The starting design was a 94-residue minibinder that sat with its third strand paired along a strand of its target, a universal stress protein. Nothing was assayed: the structures and every effect on binding are a model's predictions.

Target sequence: MYDRILLPTDGSGPSEAARDHAIGLAAAYDATLHAIYVVDDDALRAARIDSDVVVEGFETEGESLLDEVAASAAGASVDCETAVLHGHPHEVITEYAADNDVDLIVMGTHGRHGVSRFLLGSVTERVVRTSDVPVLTVRSEDADIEDDAEDV

Starting binder: GPYIDIRDLSGEPVELPEEIRRRVLDMLLGIVPAMGTPADAAALRYHVENAETSTDPITRSVYNLLKDFEVFFPYKDKDGNDQPMRITFTDEDQ

Structure prediction before any mutation:
Amino acid sequence: MYDRILLPTDGSGPSEAARDHAIGLAAAYDATLHAIYVVDDDALRAARIDSDVVVEGFETEGESLLDEVAASAAGASVDCETAVLHGHPHEVITEYAADNDVDLIVMGTHGRHGVSRFLLGSVTERVVRTSDVPVLTVRSEDADIEDDAEDV
Amino acid sequence: GPYIDIRDLSGEPVELPEEIRRRVLDMLLGIVPAMGTPADAAALRYHVENAETSTDPITRSVYNLLKDFEVFFPYKDKDGNDQPMRITFTDEDQ
Repeated sequence: MYDRILLPTDGSGPSEAARDHAIGLAAAYDATLHAIYVVDDDALRAARIDSDVVVEGFETEGESLLDEVAASAAGASVDCETAVLHGHPHEVITEYAADNDVDLIVMGTHGRHGVSRFLLGSVTERVVRTSDVPVLTVRSEDADIEDDAEDV
Repeated sequence: GPYIDIRDLSGEPVELPEEIRRRVLDMLLGIVPAMGTPADAAALRYHVENAETSTDPITRSVYNLLKDFEVFFPYKDKDGNDQPMRITFTDEDQ
């Protein structure tokens, strides 16, 4: 049924729950897991951040998160490919899925406890509106979303 | 009892052609074997083959496997606009 599963990750709590389920699905179907981290260059440019050091910091954070995913996948004997990519997150996610013949996208939902059953995170919402493949979102019961997206 | 709830992104119930409903349910049958047991997959398959309405109940075991997921299935409406379907697993005590 599924040969290639895409897991976009941003280091949030919902992203960890999505990782665990994506690995479980990949193990069950003997599928390849594709884990990606997207550096949003246009958001940095809009914030007037024009520093190679800051961009390299996000790339290093992305590599560290993806190393954790790859380690978890290896523990489950799941083949895992990783990439740090640049661009608008929803566009990069949908383009990657098309270019790599991805069959399923697994994402964390982005919501607050008690109000969030109807809300998607902005990246997730844009992906679900434009994706040509199914998107599975994973809900977290205890997710207060940490505000660590603030950059200089 | 618990059931499979299919709506558009605005929250309105979606009436689907039988063929499209089957594709959605076949996708769900791909997920359940990965997360559950052969009995859970058989129960979901029985529901797919025998449910007459969207509110016909699924088993408690299948619900417990799926309740933390939402699935967004690609769909184009009659005008060709992207209108993804939002699939949730609901236990609304009626």

Binder residues Asp68, Glu70 and Phe72 made main-chain hydrogen bonds to target Arg139, Thr137 and Val135, respectively. The binder's first helix and the loop after it lay against the target helix bearing His21, Leu25 and Tyr29, while binder Leu9 and Pro84 met target Val128. Each mutant was compared with the incumbent, the best design up to that point.

## Phe72 to Lys

Binder Phe72, on the third strand, lay against target Leu120, Val128 and Thr137. Per the model, swapping it for lysine probably lowered affinity a great deal. The mutant could not be placed reliably on the target, plausibly because a charged group was a poor substitute for a ring on this largely nonpolar patch.

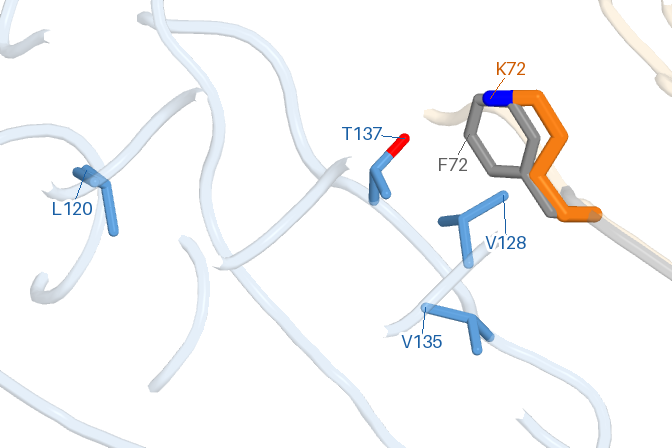
Phe72 to Lys beside target Leu120, Val128 and Thr137, with the old side chain gray, the new one orange and target residues blue. Here and below, any dashes link polar atoms that lie close in one sampled model; some don't hold up in repeat predictions, and the text doesn't count them.

## Leu9 to Phe, Met35 to Phe

Both swaps fell in binder loops, where Leu9 touched target Val128 and Arg129, and Met35 touched target His21 and Leu25. For this pair, predicted binding held steady, and neither swap was kept. Phe9 had the same partners as leucine, while Phe35 met target Gly24 and Leu25. The rings apparently traded one nonpolar contact for another.

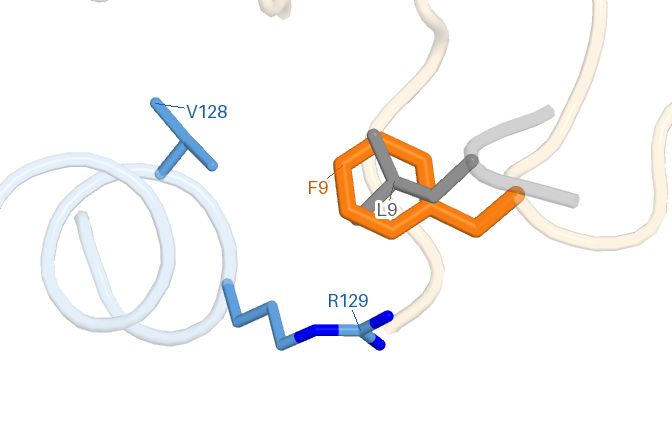
Leu9 to Phe beside target Val128 and Arg129.

## Phe69 to Pro

Phe69, on the binder's third strand, rested against target His21, Leu136 and Val138. The computed verdict on proline was strongly destabilizing for binding. No dependable arrangement of the complex emerged. Proline both removes the ring and constrains the backbone, and either could have upset the strand pairing.

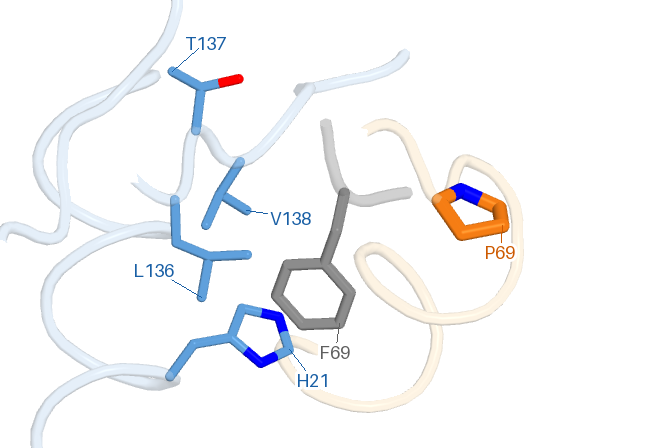
Phe69 to Pro laid onto the earlier pose, with target His21, Leu136 and Val138.

## Leu9 to Thr

Binder Leu9, the loop residue against target Val128 and Arg129, became threonine. In the model this mutant looked like neither a better nor a worse binder than the incumbent, which stayed. Thr9 made no lasting contact, and binder Arg86 lost its hydrogen bond to the target Arg117 backbone, suggesting that neither interaction carried much weight.

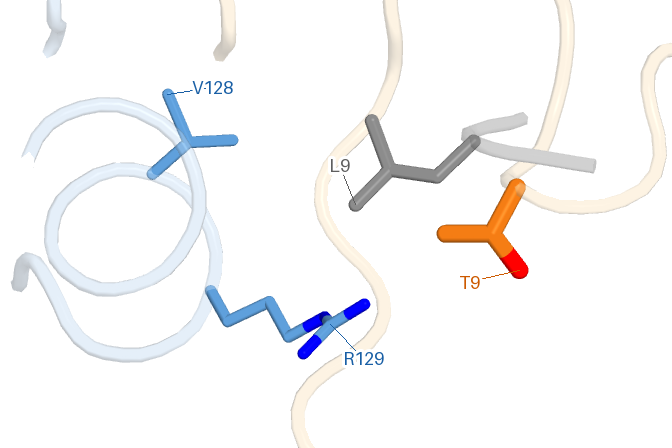
Leu9 to Thr near target Val128 and Arg129.

## Phe72 to Leu

Leucine replaced binder Phe72 against target Leu120, Val128 and Thr137. With this swap in place, the binder was predicted to hold far more loosely. Leu72 kept the main-chain bond and touched target Leu120, Val128 and Val135, but not Thr137, and the salt bridge from binder Glu70 to target Arg139 disappeared. Being hydrophobic was seemingly insufficient without the ring's size or shape.

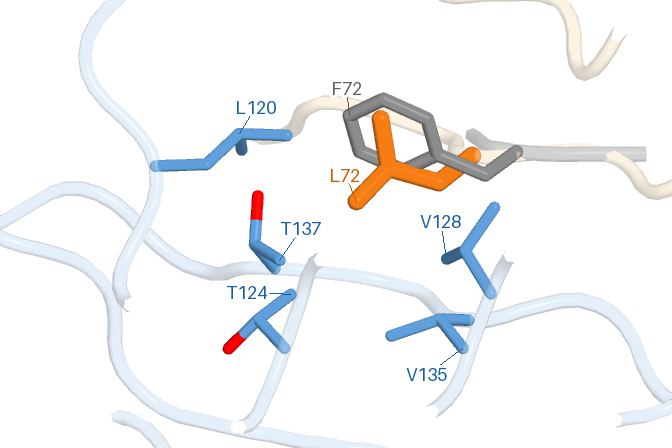
Phe72 to Leu among target Leu120, Val128, Val135 and Thr137.

## Arg86 to Met

Arg86, on the binder's fourth strand, hydrogen-bonded to the backbone of target Arg117. Per the model, methionine probably did not alter affinity, and it was not retained. Met86 only grazed target Val115, while binder Glu70 gained a hydrogen bond to target Thr137. The arginine's bond may have been minor, or its loss offset.

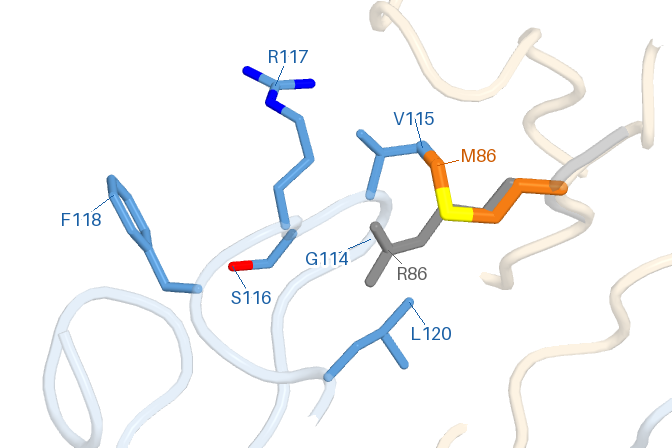
Arg86 to Met near target Val115, Arg117 and Phe118.

## Asp68 to Ala

Asp68, in the loop entering the binder's third strand, was bonded backbone to backbone with target Arg139. For the alanine swap, computed binding was much lower, and the model found no convincing placement. The contacts do not explain this, since alanine has the same main-chain groups. Perhaps the polar side chain helped shape the loop.

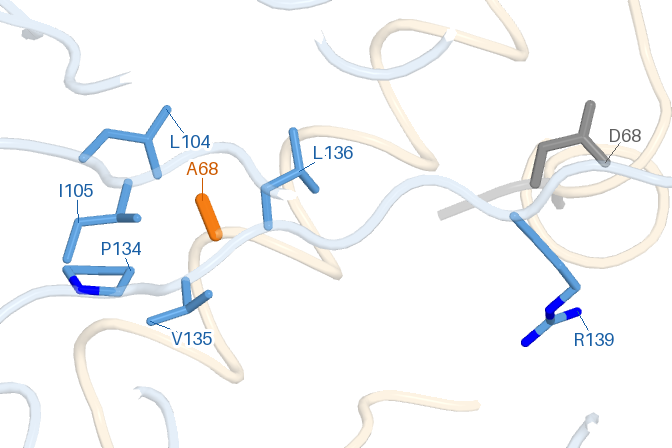
Asp68 to Ala laid onto the earlier pose, with target Leu104, Val135, Leu136 and Arg139.

## Asp68 to Asn

The same binder aspartate, paired with target Arg139, next became its neutral amide. This mutant was modelled as binding about as well as the incumbent and did not replace it. Asn68 preserved the backbone bond. Elsewhere, binder Met27 reached target Leu104, and binder Arg86 let go of target Arg117. The negative charge at 68 therefore appeared dispensable.

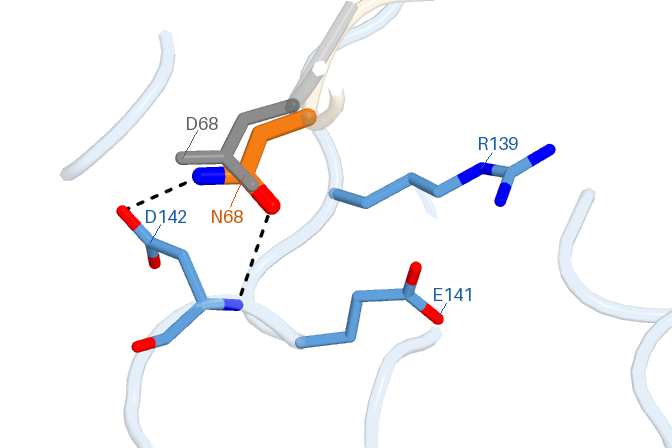
Asp68 to Asn near target Arg139, Glu141 and Asp142.

## Leu29 to Ala, Asp68 to Gln

Leu29, in the binder's first helix, had no consistent target partner, while Asp68 made its main-chain bond to target Arg139. The predicted verdict on the two swaps was neutral for binding, leaving the starting design as incumbent. Ala29 also lacked a partner, whereas Gln68 kept the backbone bond and added a hydrogen bond to target His21. With both amides tolerated and alanine not, position 68 seemed to prefer a polar side chain.

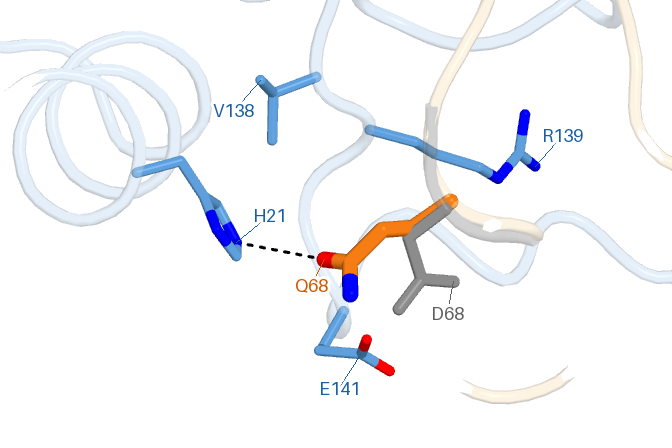
Asp68 to Gln near target His21, Val138 and Arg139.

## Gly30 to Phe, Asp56 to Ile

Gly30, in the binder's first helix, offered only a hydrogen bond from its backbone to target Tyr29. Asp56, on the second strand, had no regular contact with the target. The double mutant looked like a better binder in the model and became the incumbent.

Phe30 kept the hydrogen bond and settled among target Tyr2, Leu25 and Tyr29. Ile56 stayed out of contact, and binder Arg86 lost its bond to target Arg117. Covering an aromatic and aliphatic surface that glycine had left open is a plausible explanation, but neither swap was tried alone, so the gain belongs to the pair.

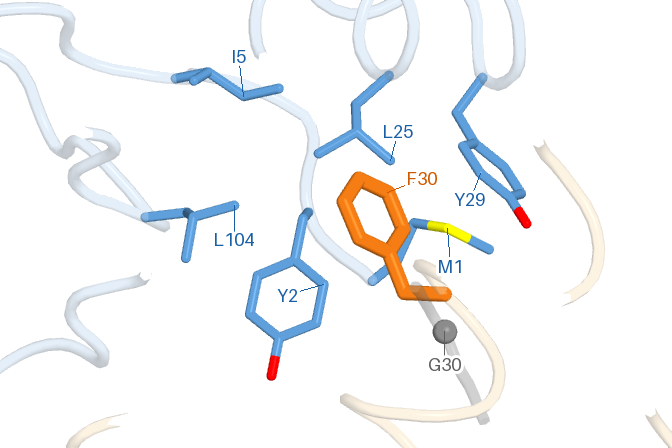
Gly30 to Phe among target Tyr2, Leu25, Tyr29 and Leu104.

## Pro84 to Thr

In the new incumbent, Pro84 on the fourth strand merely brushed target Val128 and Arg129. Once threonine took its place, the binder was expected to bind more tightly, and the swap was carried forward. Thr84 only skimmed Val128, so the contacts offer no explanation. Threonine favors strands and restores the backbone NH that proline lacks, which may have steadied the binder's sheet.

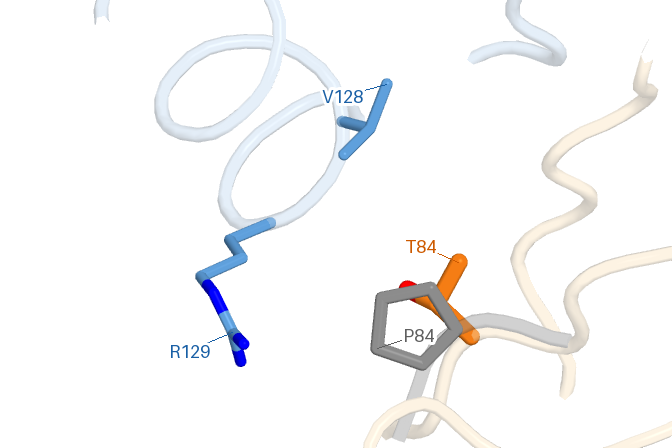
Pro84 to Thr near target Val128 and Arg129.

## Phe73 to Met

Phe73, on the binder's third strand, leaned on target Pro134. Per the model, methionine probably raised affinity, and this mutant became the incumbent. Met73 touched the same proline, so no new partner accounts for the gain. A flexible chain may simply have fitted that surface more comfortably than a rigid ring.

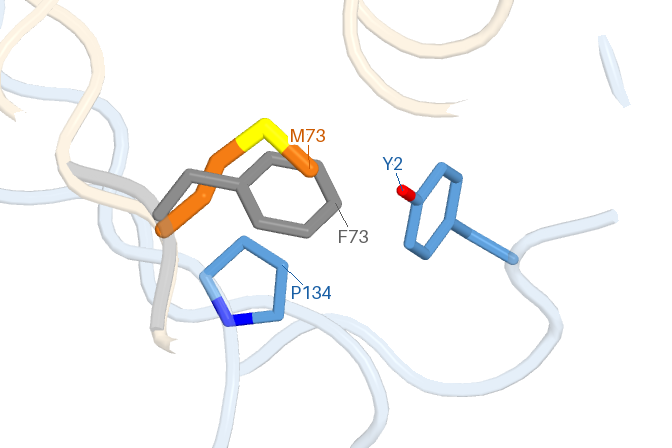
Phe73 to Met with target Tyr2 and Pro134.

## Phe69 to Thr, Glu70 to Tyr

Binder Phe69 still covered target His21, Leu136 and Val138, while its strand neighbor Glu70 touched target Phe118 and paired with Thr137. For these swaps together, predicted binding was far lower.

Tyr70 preserved the glutamate's contacts and also lay against target Arg139, hydrogen-bonding to it, but Thr69 reached only Leu136. Further off, binder Phe30 exchanged target Leu25 for Ile5, and binder Asp26 and Pro74 parted from target Met1 and Pro134, respectively. Loss of the ring at 69 would fit the earlier proline result, though the tyrosine cannot be cleared of blame.

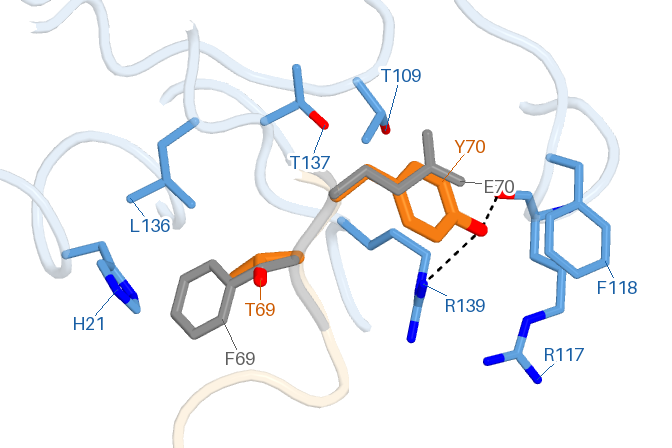
Phe69 to Thr and Glu70 to Tyr with target His21, Phe118, Leu136, Thr137 and Arg139.

## Phe30 to Leu, Val71 to Ala

Binder Phe30 now nestled among target Tyr2, Leu25, Tyr29 and Leu104, while Val71, on the third strand, made glancing contact with target Val135 and Leu136. The modelled mutant looked like a much worse binder than the incumbent.

Leu30 lost Leu25 but retained the other contacts, and Ala71 grazed the same residues as valine. Binder Asp26 and Met27 came away from target Met1 and Tyr2. The smaller side chains may have loosened the helix's seating, weakened the strand, or both.

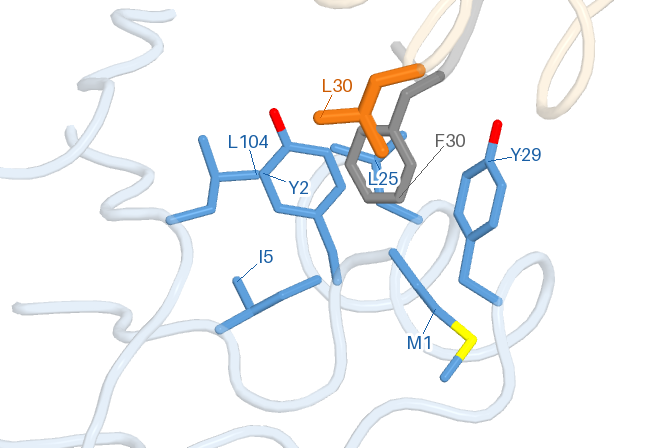
Phe30 to Leu among target Tyr2, Leu25, Tyr29 and Leu104.

## Phe72 to Val

Binder Phe72 still spanned target Leu120, Val128 and Thr137. With valine there, the binder was computed to bind far more loosely. The backbone bond to target Val135 survived, but the side chain reached only Val128, and binder Asp26 lost target Met1. Valine suits strands, so insufficient reach was the likelier problem, much as with leucine.

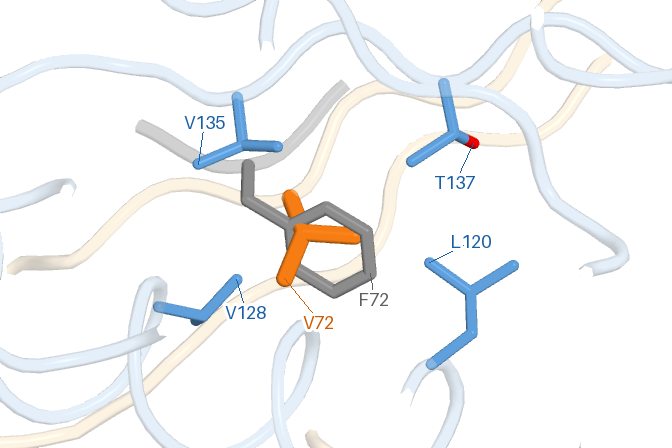
Phe72 to Val with target Leu120, Val128, Val135 and Thr137.

## Asp26 to Trp

Asp26, in the binder's first helix, rested against target Met1. Per the model, tryptophan probably lowered affinity. Trp26 touched both Met1 and Tyr2 of the target, so the contacts alone do not explain the decline. The bulky ring may have been awkward to accommodate beside the target's N terminus.

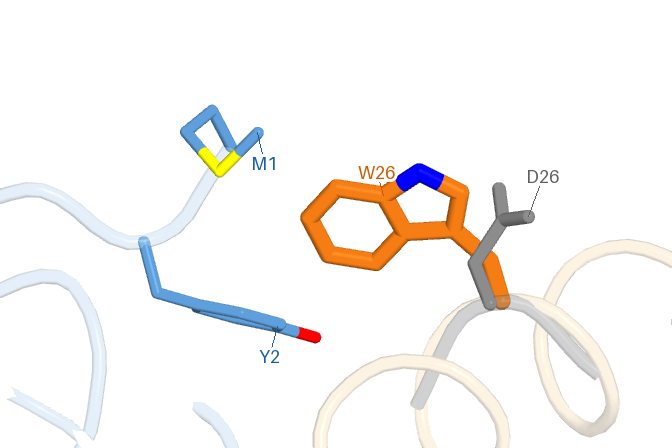
Asp26 to Trp beside target Met1 and Tyr2.

## Pro17 to Thr

Pro17 lay in a binder loop with no persistent target contact. For the threonine swap, predicted binding was about the same, and the incumbent stood. Thr17 likewise stayed clear of the target, which probably explains the indifference. Binder Asp26 and Pro74 lost their contacts with target Met1 and Pro134 at no evident cost.

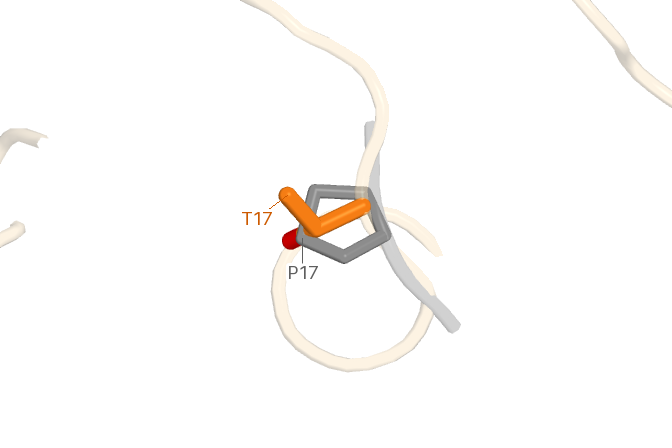
Pro17 to Thr, with no target residue near enough to draw.

## Phe72 to Val, Arg86 to Ile

Binder Phe72 sat on target Leu120, Val128 and Thr137, while Arg86 by now only brushed target Phe118. The model's verdict on the pair was strongly destabilizing for binding. Ile86 made fuller contact with Phe118, but the Val72 side chain again reached only Val128, and binder Asp26 and Pro74 slipped off target Met1 and Pro134. Valine alone had already caused a large predicted loss, which isoleucine apparently could not repair.

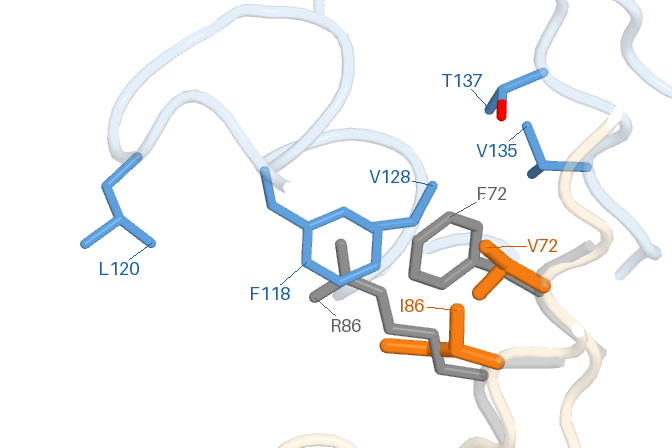
Phe72 to Val and Arg86 to Ile with target Phe118, Leu120, Val128 and Thr137.

## The final design

The best design was the Phe73 to Met mutant, which also carried Gly30 to Phe, Asp56 to Ile and Pro84 to Thr. It was predicted to bind far better than the start, with a confidently modelled interface.

Final binder: GPYIDIRDLSGEPVELPEEIRRRVLDMLLFIVPAMGTPADAAALRYHVENAETSTIPITRSVYNLLKDFEVFMPYKDKDGNDQTMRITFTDEDQ

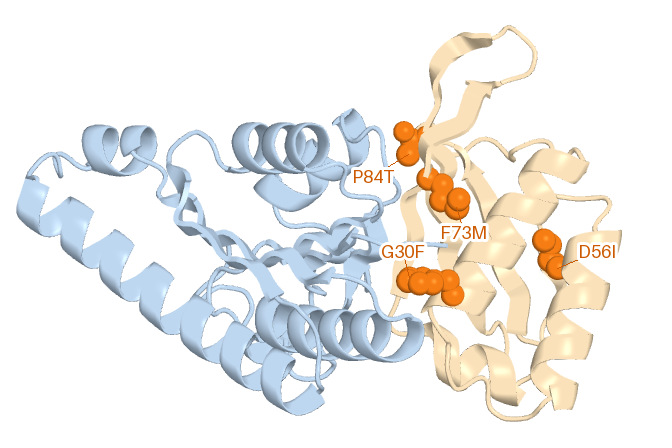
The final complex, with the target pale blue, the binder pale orange and the side chains that differ from the start as orange spheres.

## What this target wants

The predictions favor a binder whose backbone at 68, 70 and 72 pairs with target Arg139, Thr137 and Val135, reinforced by large aromatic side chains. The clearest case is Phe72 over target Leu120, Val128 and Thr137, where lysine, leucine and valine all fared far worse. Phe69 over target His21, Leu136 and Val138 appears similarly valuable, though it was tested less cleanly. Position 68 seems to need polarity rather than charge.

They also favor a helix lying across target Tyr2, Leu25, Tyr29 and Leu104, with phenylalanine at binder position 30, although that position never changed alone. Methionine is preferred to phenylalanine at 73, against target Pro134, and threonine to proline at 84. Binder positions 9, 17, 35 and 86 looked tolerant of the swaps tried.

The changes to avoid, by these predictions, are shrinking or charging residue 72, putting proline at 69, trimming 68 to alanine and placing tryptophan at 26, where touching more of the target still gave weaker computed binding.